# Minibinder substitutions against a Vibrio DUF2170 protein

The starting design is an 89-residue minibinder that lays three strands against its target, a DUF2170 family protein from Vibrio. All structures and outcomes here are computed, and no affinity is measured.

Target sequence: MSLTEINAFLNQCEHDWSVETHGESLSITNADGLTAIMVKSDSQILIETLLFPVSTVIDQAEFDNAIMYEQKALPLSGVAKTVVDQQPYYCAFGALSSKSIYENIALEVEVLFQNVQTILHFSHDFLNVSSH

Starting binder: SEYERLKQRLLDYFAEEYGITVKMRVQAYVDKDGDNVALLVITIKDENGKPTDILIVVNKKYYGDGASEEVKKEVIKAIVDDAIAQFEQ

Folding the sequences together gives this model.
């Protein structure tokens, strides 16, 4: 099963997603403008989306402890740190077996986007954010 | 979409009024008060390439299709001026 075949399946889904292949990854964008990146190895399909830079968290140690407790309640997703353009970011992610059926891959993407809502809602008071 | 239009207007305002190009991500969610909001993740780099990351939340009532053009222009200016003020600190 290839990224090209996964792309074809995800574009056939009734979700309002834009799916593009970029080299060794897929970019999946939903109607709200959220973008997830999918990569596939021999054993794993990893799907992740960026949340916010680590630098924008008021107290990183406090947030890390809080999210470590909270993330178990997220269905099929976790929260991790990653590096983008040499800057650390929080990301939400899901990991599947590379043997997953197409329907489970589509479900993982859908749940990941839903979990971003929950994570942003949880995270808001930990962030150095201006409101307008 | 409303989010793409908001992003493009913000990018245009940064370029036109301040002469800079920024990186920006927009993420829609529902806040703790039940309001539809957009989280703006804005990165501005100085002349040495050092980034400043700025988070701004904006209520959809000020950028959505239901808002008047005057309200939209005011919120665009407010957001960009806020981001610049934070960057210059």
């Amino acid at each position: 099963m290839s990224l090209t075949e996964i792309n074809a399946f995800l574009n056939q889904c009734e979700h309002d997603w834009s799916v593009e292949t970029h080299g060794e990854s897929l970019s999946i964008t939903n109607a709200d403008g959220l973008t997830a990146i999918m990569v596939k190895s021999d054993s794993q399909i990893l799907i992740e989306t960026l949340l916010f830079p680590v630098s924008t968290v008021i107290d990183q140690a406090e947030f890390d402890n809080a999210i470590m407790y909270e993330q178990k309640a997220l269905p099929l997703s976790g929260v991790a740190k990653t590096v983008v353009d040499q800057q650390p970011y929080y990301c939400a992610f899901g990991a599947l077996s590379s043997k997953s059926i197409y329907e489970n891959i589509a479900l993982e993407v859908e749940v990941l986007f839903q979990n971003v809502q929950t994570i942003l809602h949880f995270s808001h008071d930990f962030l150095n954010v201006s409101s307008h | 979409s409303e989010y793409e239009r908001l992003k493009q207007r913000l990018l245009d305002y940064f370029a036109e009024e301040y002469g800079i190009t920024v990186k920006m991500r927009v993420q829609a969610y529902v806040d703790k008060d039940g309001d539809n909001v957009a989280l703006l993740v804005i990165t501005i780099k100085d002349e040495n390439g050092k980034p400043t990351d700025i988070l701004i939340v904006v209520n959809k009532k000020y950028y959505g299709d239901g808002a008047s053009e005057e309200v939209k222009k005011e919120v665009i200016k407010a957001i960009v001026d806020d981001a610049i003020a934070q960057f210059e600190q």

On the binder's first strand, Arg25 and Gln27 hydrogen-bond to the target backbone around Leu50, while Tyr29 rests against the target's helical Gln117 and Leu120. The third strand pairs with the target's C-terminus through backbone bonds from Leu55, Val57 and Asn59 to target Ser130 and His132.

Every substitution is in the binder. Each variant is built on and compared with the reference, the best design so far.

## 1. Arg25 to Gln

Arg25 lies against target Leu50 and bonds to the backbone of Leu50 and Leu51. The calculation finds little difference with Gln, so the reference stays. The amide keeps the backbone bonds, suggesting that positive charge is unnecessary here.

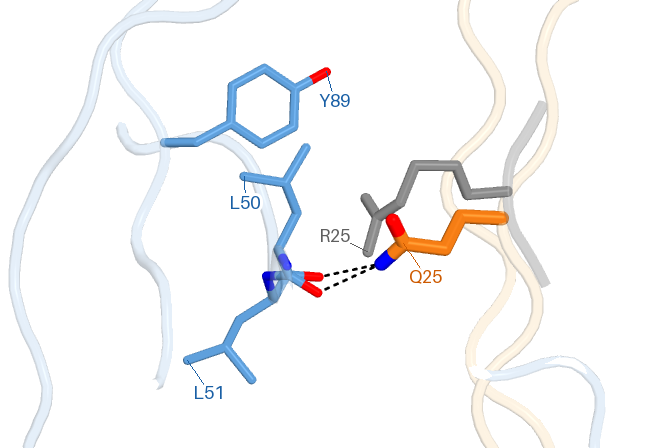
Arg25 to Gln beside target Leu50, Leu51 and Tyr89, with the old side chain gray, the new one orange and target residues blue. In every panel, a dashed line is a polar contact in that particular model; some don't hold up in repeat predictions, and the text doesn't count them.

## 2. Ala28 to Pro

Ala28, on the first strand, only grazes target Gln117. Proline is favored by the calculation, and this variant becomes the reference. Pro28 sits against target Asp32. Its ring probably adds contact surface while restricting the backbone to a suitable shape.

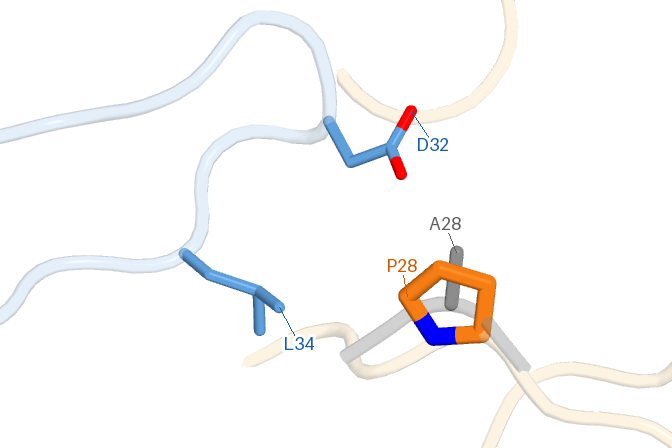
Ala28 to Pro near target Asp32 and Leu34.

## 3. Val75 to Ile

Val75, in the second helix, brushes target His132. Predicted binding is essentially unchanged, and Val stays. Ile makes equally marginal contact, so its extra methyl group seems to contribute little.

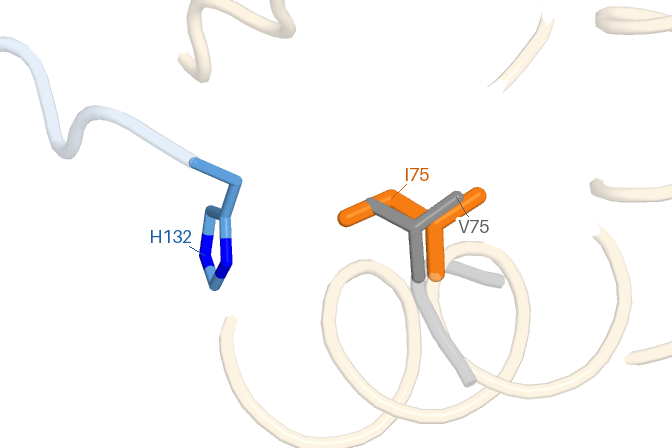
Val75 to Ile near target His132.

## 4. Arg25 to Lys, Leu39 to Phe

Arg25 bonds to the target backbone, and second-strand Leu39 lightly contacts target Phe52, Leu120, Leu127 and Val129. The pair is predicted to weaken binding and is dropped. Lys25 loses the backbone bonds. Phe39 presses against target Leu120 and Leu127, while binder Tyr29 loses a hydrogen bond to target His124. The ring may crowd this hydrophobic patch, though this variant cannot separate the substitutions.

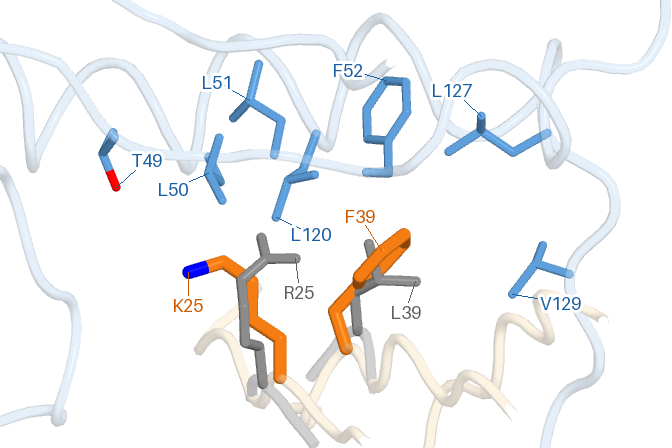
Arg25 to Lys and Leu39 to Phe with target Leu50, Leu51, Phe52, Leu120, Leu127 and Val129.

## 5. Arg25 to Gln

Arg25, still bonded to target Leu50 and Leu51, is now replaced in the design carrying Pro28. The calculation has no clear preference, and the reference stands. Gln25 retains only the Leu50 bond, so the one to Leu51 appears dispensable.

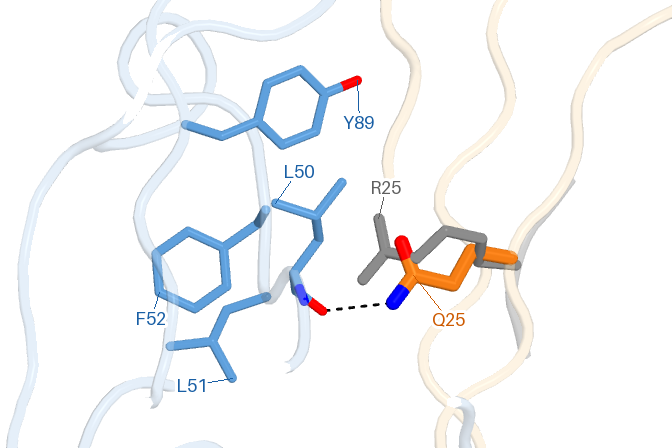
Arg25 to Gln beside target Leu50, Leu51, Phe52 and Tyr89.

## 6. Glu4 to Met, Tyr63 to Phe

Neither Glu4, in the first helix, nor Tyr63, in a loop, makes lasting contact with the target. Together the substitutions are predicted to strengthen binding, and both enter the reference. Met4 reaches target Asp32 and Gly33, while Phe63 stays off the interface. Replacing an acid with a flexible nonpolar chain beside an aspartate is a plausible benefit, but neither change is isolated.

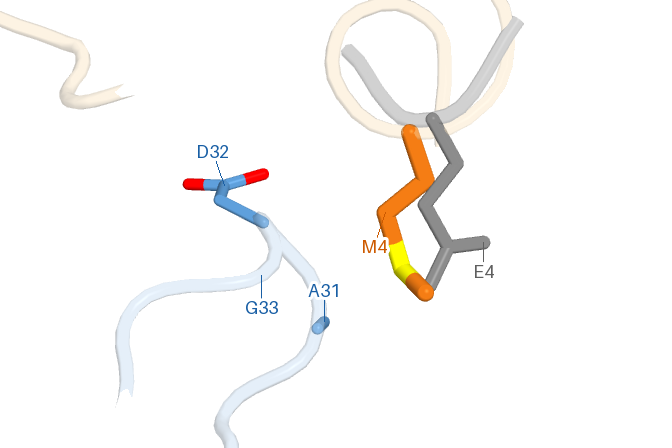
Glu4 to Met near target Ala31, Asp32 and Gly33.

## 7. Arg25 to Gln

In the updated reference, Arg25 keeps its bonds to target Leu50 and Leu51. Gln leaves the prediction about level and is not adopted. It bonds to Leu50 alone, and binder Lys32 loses contact with target His121, apparently at little cost.

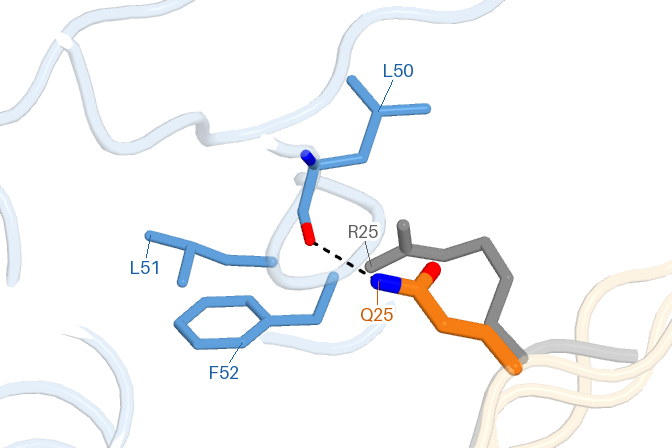
Arg25 to Gln beside target Leu50, Leu51 and Phe52.

## 8. Tyr3 to Asp, Lys32 to Gln, Thr43 to Tyr, Val57 to Ser

Tyr3 leans on target Asp32, while binder Lys32 contacts target His121 and forms a salt bridge with Asp125. Thr43 skims target Tyr89. Val57 touches target His124 and Val129 and pairs with the terminal strand.

The calculation strongly disfavors this variant, which is discarded. Asp3 puts negative charge beside target Asp32. Gln32 trades the salt bridge for hydrogen bonds to target His121, and Tyr43 remains peripheral. Ser57 keeps the backbone pairing but loses the side-chain contacts. Repulsion, lost charge pairing and poorer hydrophobic burial could all contribute.

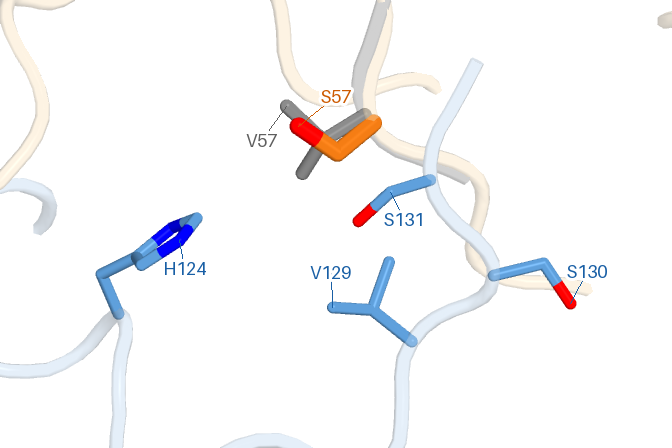
Val57 to Ser with target His124, Val129, Ser130 and Ser131.

## 9. Thr43 to Val

Thr43, on the second strand, is just within reach of target Tyr89. No appreciable change in binding is predicted, so Thr remains. The similarly shaped Val is just as peripheral, suggesting that the hydroxyl matters little.

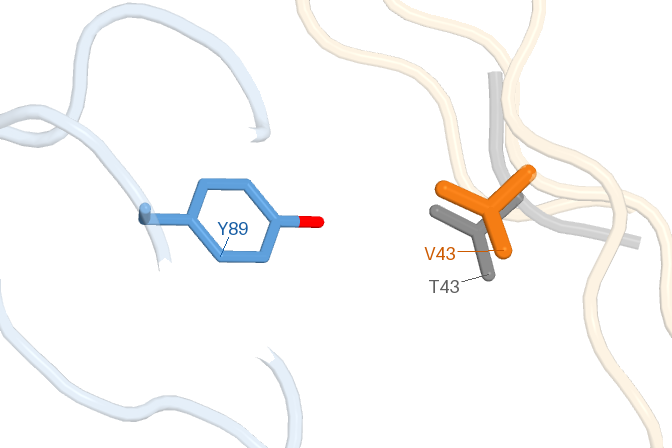
Thr43 to Val near target Tyr89.

## 10. Leu6 to Phe, Val75 to Ile

Leu6, in the first helix, is off the interface, and Val75 grazes target His132. The calculation treats this variant much like the reference, which is retained. Phe6 does not engage the target. Ile75 now sits more firmly against target His132, without evident benefit.

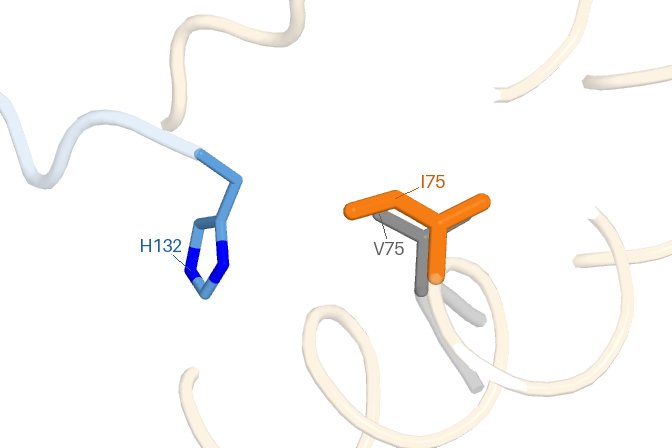
Val75 to Ile beside target His132.

## 11. Val26 to Phe, Tyr29 to Ala, Asp53 to Leu, Leu55 to Phe

Val26 brushes target Leu34. Tyr29 covers target Gln117, Leu120 and His121 and bonds to His124. Asp53 touches target Pro53 and bonds to Tyr89. Leu55 meets target Phe52, Thr56, Leu127 and Val129, with a backbone bond to Ser130.

This combination is predicted to weaken binding greatly and is set aside. Ala29 keeps only target Leu120, and Leu53 touches target Pro53 and Gln87 but loses the Tyr89 bond. Phe55 keeps its side-chain neighbors but loses the backbone bond, while Phe26 makes little contact. Uncovering the target helix and disturbing the strand pairing are both plausible causes.

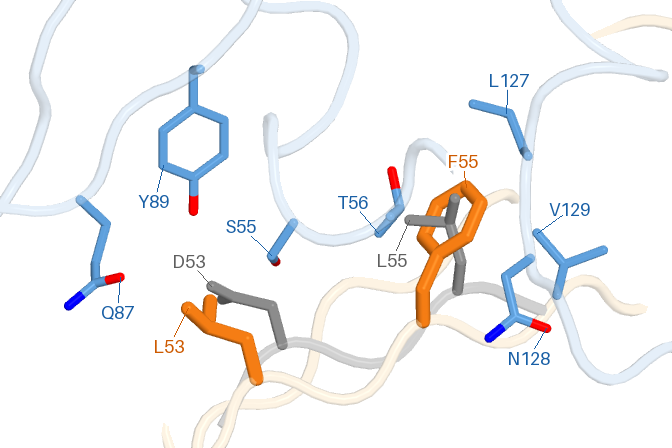
Leu55 to Phe and Asp53 to Leu with target Thr56, Gln87, Tyr89, Leu127 and Val129.

## 12. Gln27 to Asn

Gln27 lies against target Leu34 and Leu120 and bonds to the Leu51 backbone. Asn is disfavored by the calculation, so Gln stays. Asn27 retains those contacts, but binder Arg25 loses its backbone bonds and Met4 leaves target Asp32. The shorter side chain may force the binder to shift to reach the same partners.

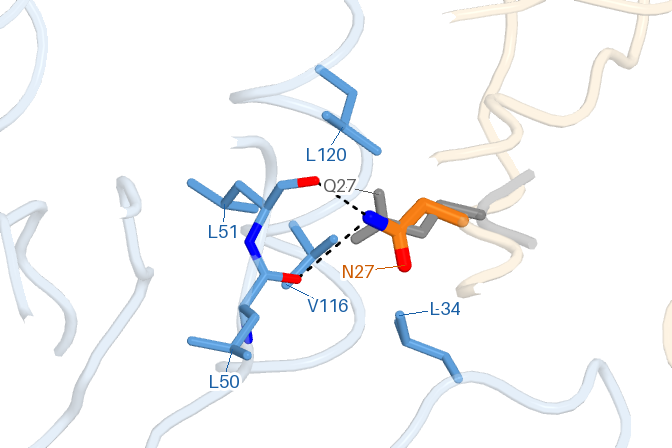
Gln27 to Asn among target Leu34, Leu50, Leu51, Val116 and Leu120.

## 13. Ser1 to Ala, Val41 to Ile, Lys45 to Glu, Leu55 to Ala

Ser1 bonds to the backbone of target Ala31, Val41 touches target Pro53, and Lys45 has no regular partner. Leu55 fills the patch around target Phe52 and Leu127. Predicted binding holds about steady, and nothing is carried forward.

Ala1 bonds to target Ala31 through its backbone, and Glu45 stays unengaged. Ala55 gives up target Phe52 and Leu127 but preserves the Ser130 backbone bond. Binder Ile41 now reaches that Phe52 and binder Leu39 that Leu127, so neighbors may compensate for the smaller residue.

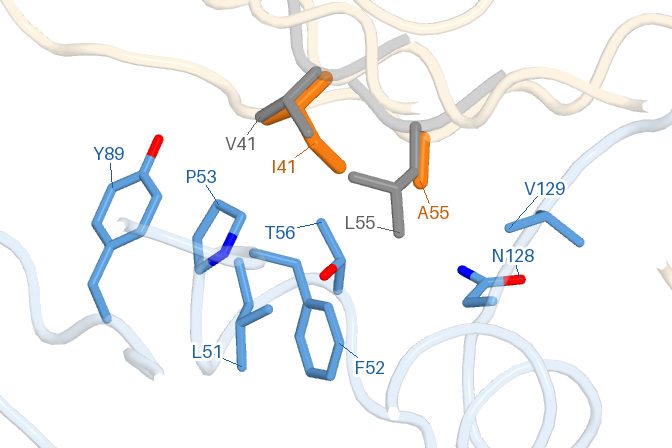
Leu55 to Ala and Val41 to Ile with target Phe52, Pro53, Thr56 and Val129.

## 14. Asn36 to Asp, Val75 to Ile

Asn36, on the second strand, makes no sustained target contact, and Val75 skims target His132. The pair is neither favored nor disfavored, leaving the reference in place. Asp36 and Ile75 remain as uninvolved as their predecessors, which probably explains the indifference.

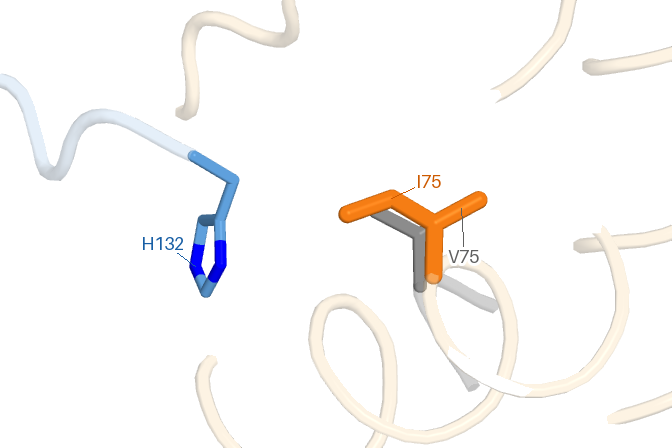
Val75 to Ile near target His132.

## 15. Arg25 to Lys

Arg25, with its bonds to target Leu50 and Leu51, is the only residue replaced. The calculation registers no real change, and Arg stays. Lys25 touches target Leu50 without either bond, so these seem optional. That points to Phe39 as the likelier liability in variant 4, although the reference has since changed.

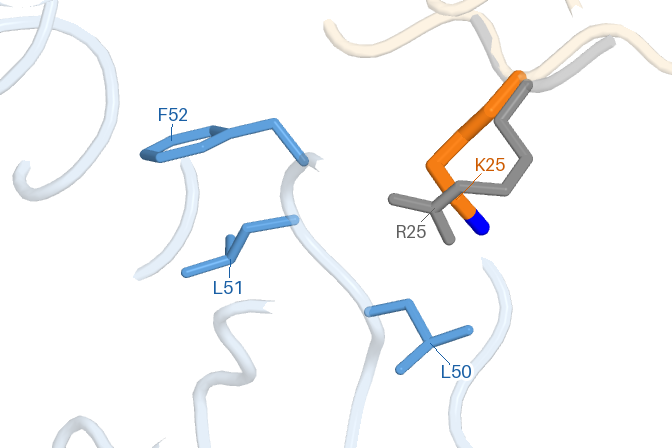
Arg25 to Lys beside target Leu50, Leu51 and Phe52.

## 16. Arg25 to Lys, Gln27 to Glu

Both Arg25 and Gln27 bond to the target backbone, and Gln27 also contacts target Leu34 and Leu120. Binding is predicted to be comparable, so the reference holds. Lys25 bonds to target Leu50. Glu27 loses its hydrogen bond but lies against target Leu34, Leu51 and Leu120. Since Glu matches Gln in length and Asn does not, reach may matter more here than the amide.

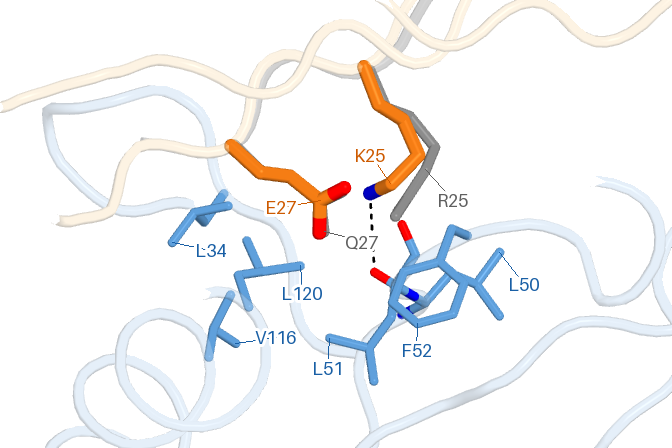
Gln27 to Glu and Arg25 to Lys with target Leu34, Leu50, Leu51 and Leu120.

## 17. Arg25 to Gln, Val26 to Ile, Ile79 to Phe, Gln86 to Val

Arg25 bonds to target Leu50 and Leu51, and Val26 grazes target Leu34. In the second helix, Ile79 touches target His132 and Gln86 bonds to target Ser130. The calculation puts this variant level with the reference, and it is not kept.

Gln25 holds the Leu50 bond, and Ile26 remains marginal. Phe79 extends to target Ser131, and binder Lys45 gains a salt bridge with target Asp85. Val86 and binder Val57 both lack the former bonds to target Ser130. Gains and losses may cancel.

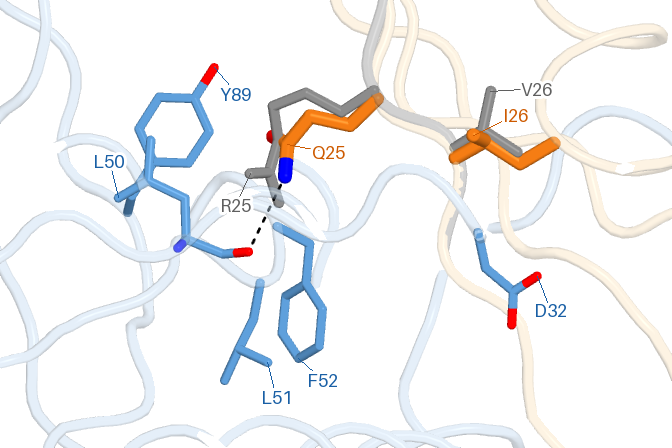
Arg25 to Gln and Val26 to Ile with target Asp32, Leu50, Leu51 and Phe52.

## 18. Pro28 to Ala, Tyr29 to Trp

Pro28 rests against target Asp32 and Leu34, while Tyr29 lies along the target helix and bonds to His124. A large weakening of binding is predicted, and both original residues stay.

Ala28 loses target Leu34 and gains a backbone bond to target Gln117. Trp29 contacts target Leu120, His121 and His124, but without the hydrogen bond. Binder Ser1, Tyr3 and Met4 lose contacts with the target loop at Ala31 and Asp32. Removing proline undoes an earlier gain, and the larger ring may also displace the binder.

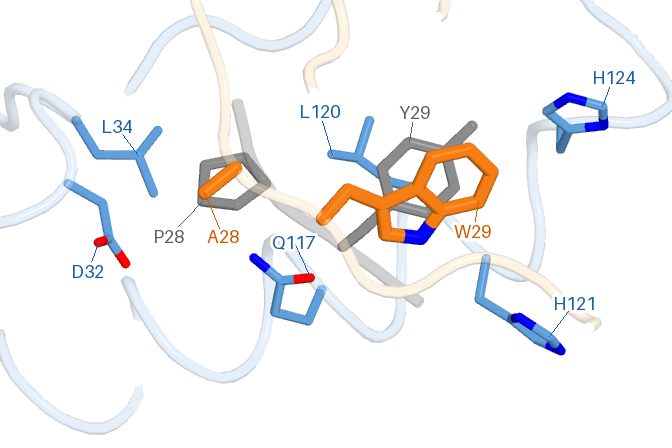
Tyr29 to Trp and Pro28 to Ala with target Asp32, Leu34, Gln117, Leu120, His121 and His124.

## 19. Arg25 to Gln, Asp35 to Asn, Val41 to Thr, Thr43 to Val

Arg25 bonds to target Leu50 and Leu51. On the second strand, Asp35 is off the interface, Val41 touches target Pro53 and Thr43 brushes target Tyr89. The calculation favors this combination, making it the reference.

The new residues largely repeat the old contacts. Elsewhere, binder Gln27 adds a bond to target Leu50, Lys45 pairs with target Asp85, and Pro51 meets target Gln87. Gln25 and Val43 are each neutral alone, so Asn35, Thr41 or the combination may improve the seating. The contacts do not settle which.

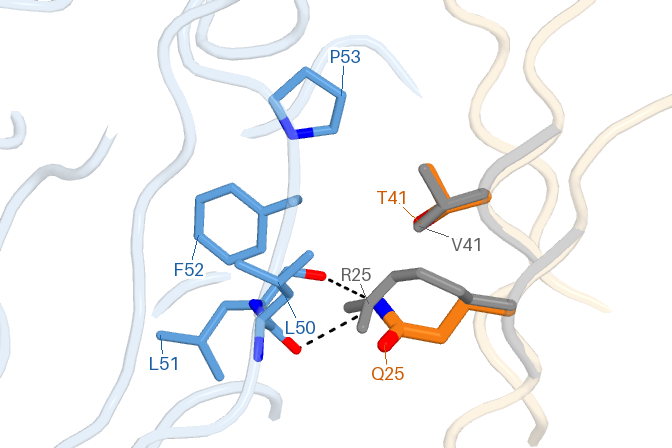
Arg25 to Gln and Val41 to Thr with target Leu50, Leu51, Phe52 and Pro53.

## The resulting design

Variant 19 is the best overall, strongly favored over the start and with a confidently predicted interface. It carries Met4, Gln25, Pro28, Asn35, Thr41, Val43 and Phe63.

Final binder: SEYMRLKQRLLDYFAEEYGITVKMQVQPYVDKDGNNVALLTIVIKDENGKPTDILIVVNKKYFGDGASEEVKKEVIKAIVDDAIAQFEQ

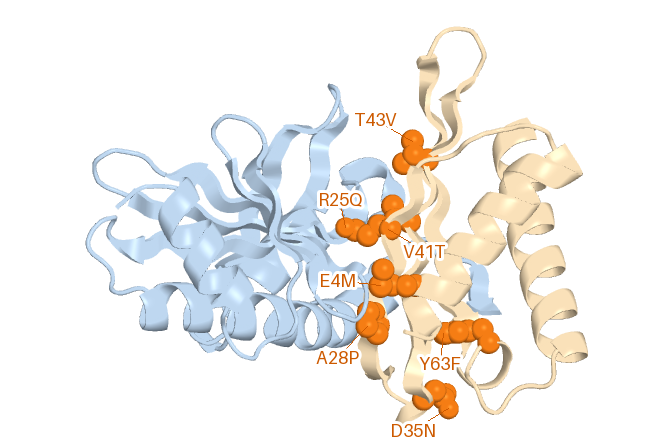
The final complex, with the target pale blue, the binder pale orange and side chains that differ from the start as orange spheres.

## What the predictions favor

The first strand offers the clearest guidance. The predictions favor a side chain of glutamine's length at binder position 27, against target Leu34 and Leu120, and proline at 28, beside the target's Asp32 loop. Tyrosine at 29 suits the target helix, offering a ring for Leu120 and a hydroxyl for His124. Position 25 accepts Arg, Gln or Lys.

The favored designs also pair binder residues 55 to 59 with target Ser130 and His132, and keep aliphatic side chains at 39, 55 and 57. They place uncharged Tyr3 and Met4 by target Asp32, and Lys32 opposite target Asp125.

Shortening Gln27 is disfavored on its own. The other warnings come from combined substitutions and are less certain: avoid an acid at binder position 3, phenylalanine at 39 or 55, serine at 57, and alanine or tryptophan in place of Tyr29.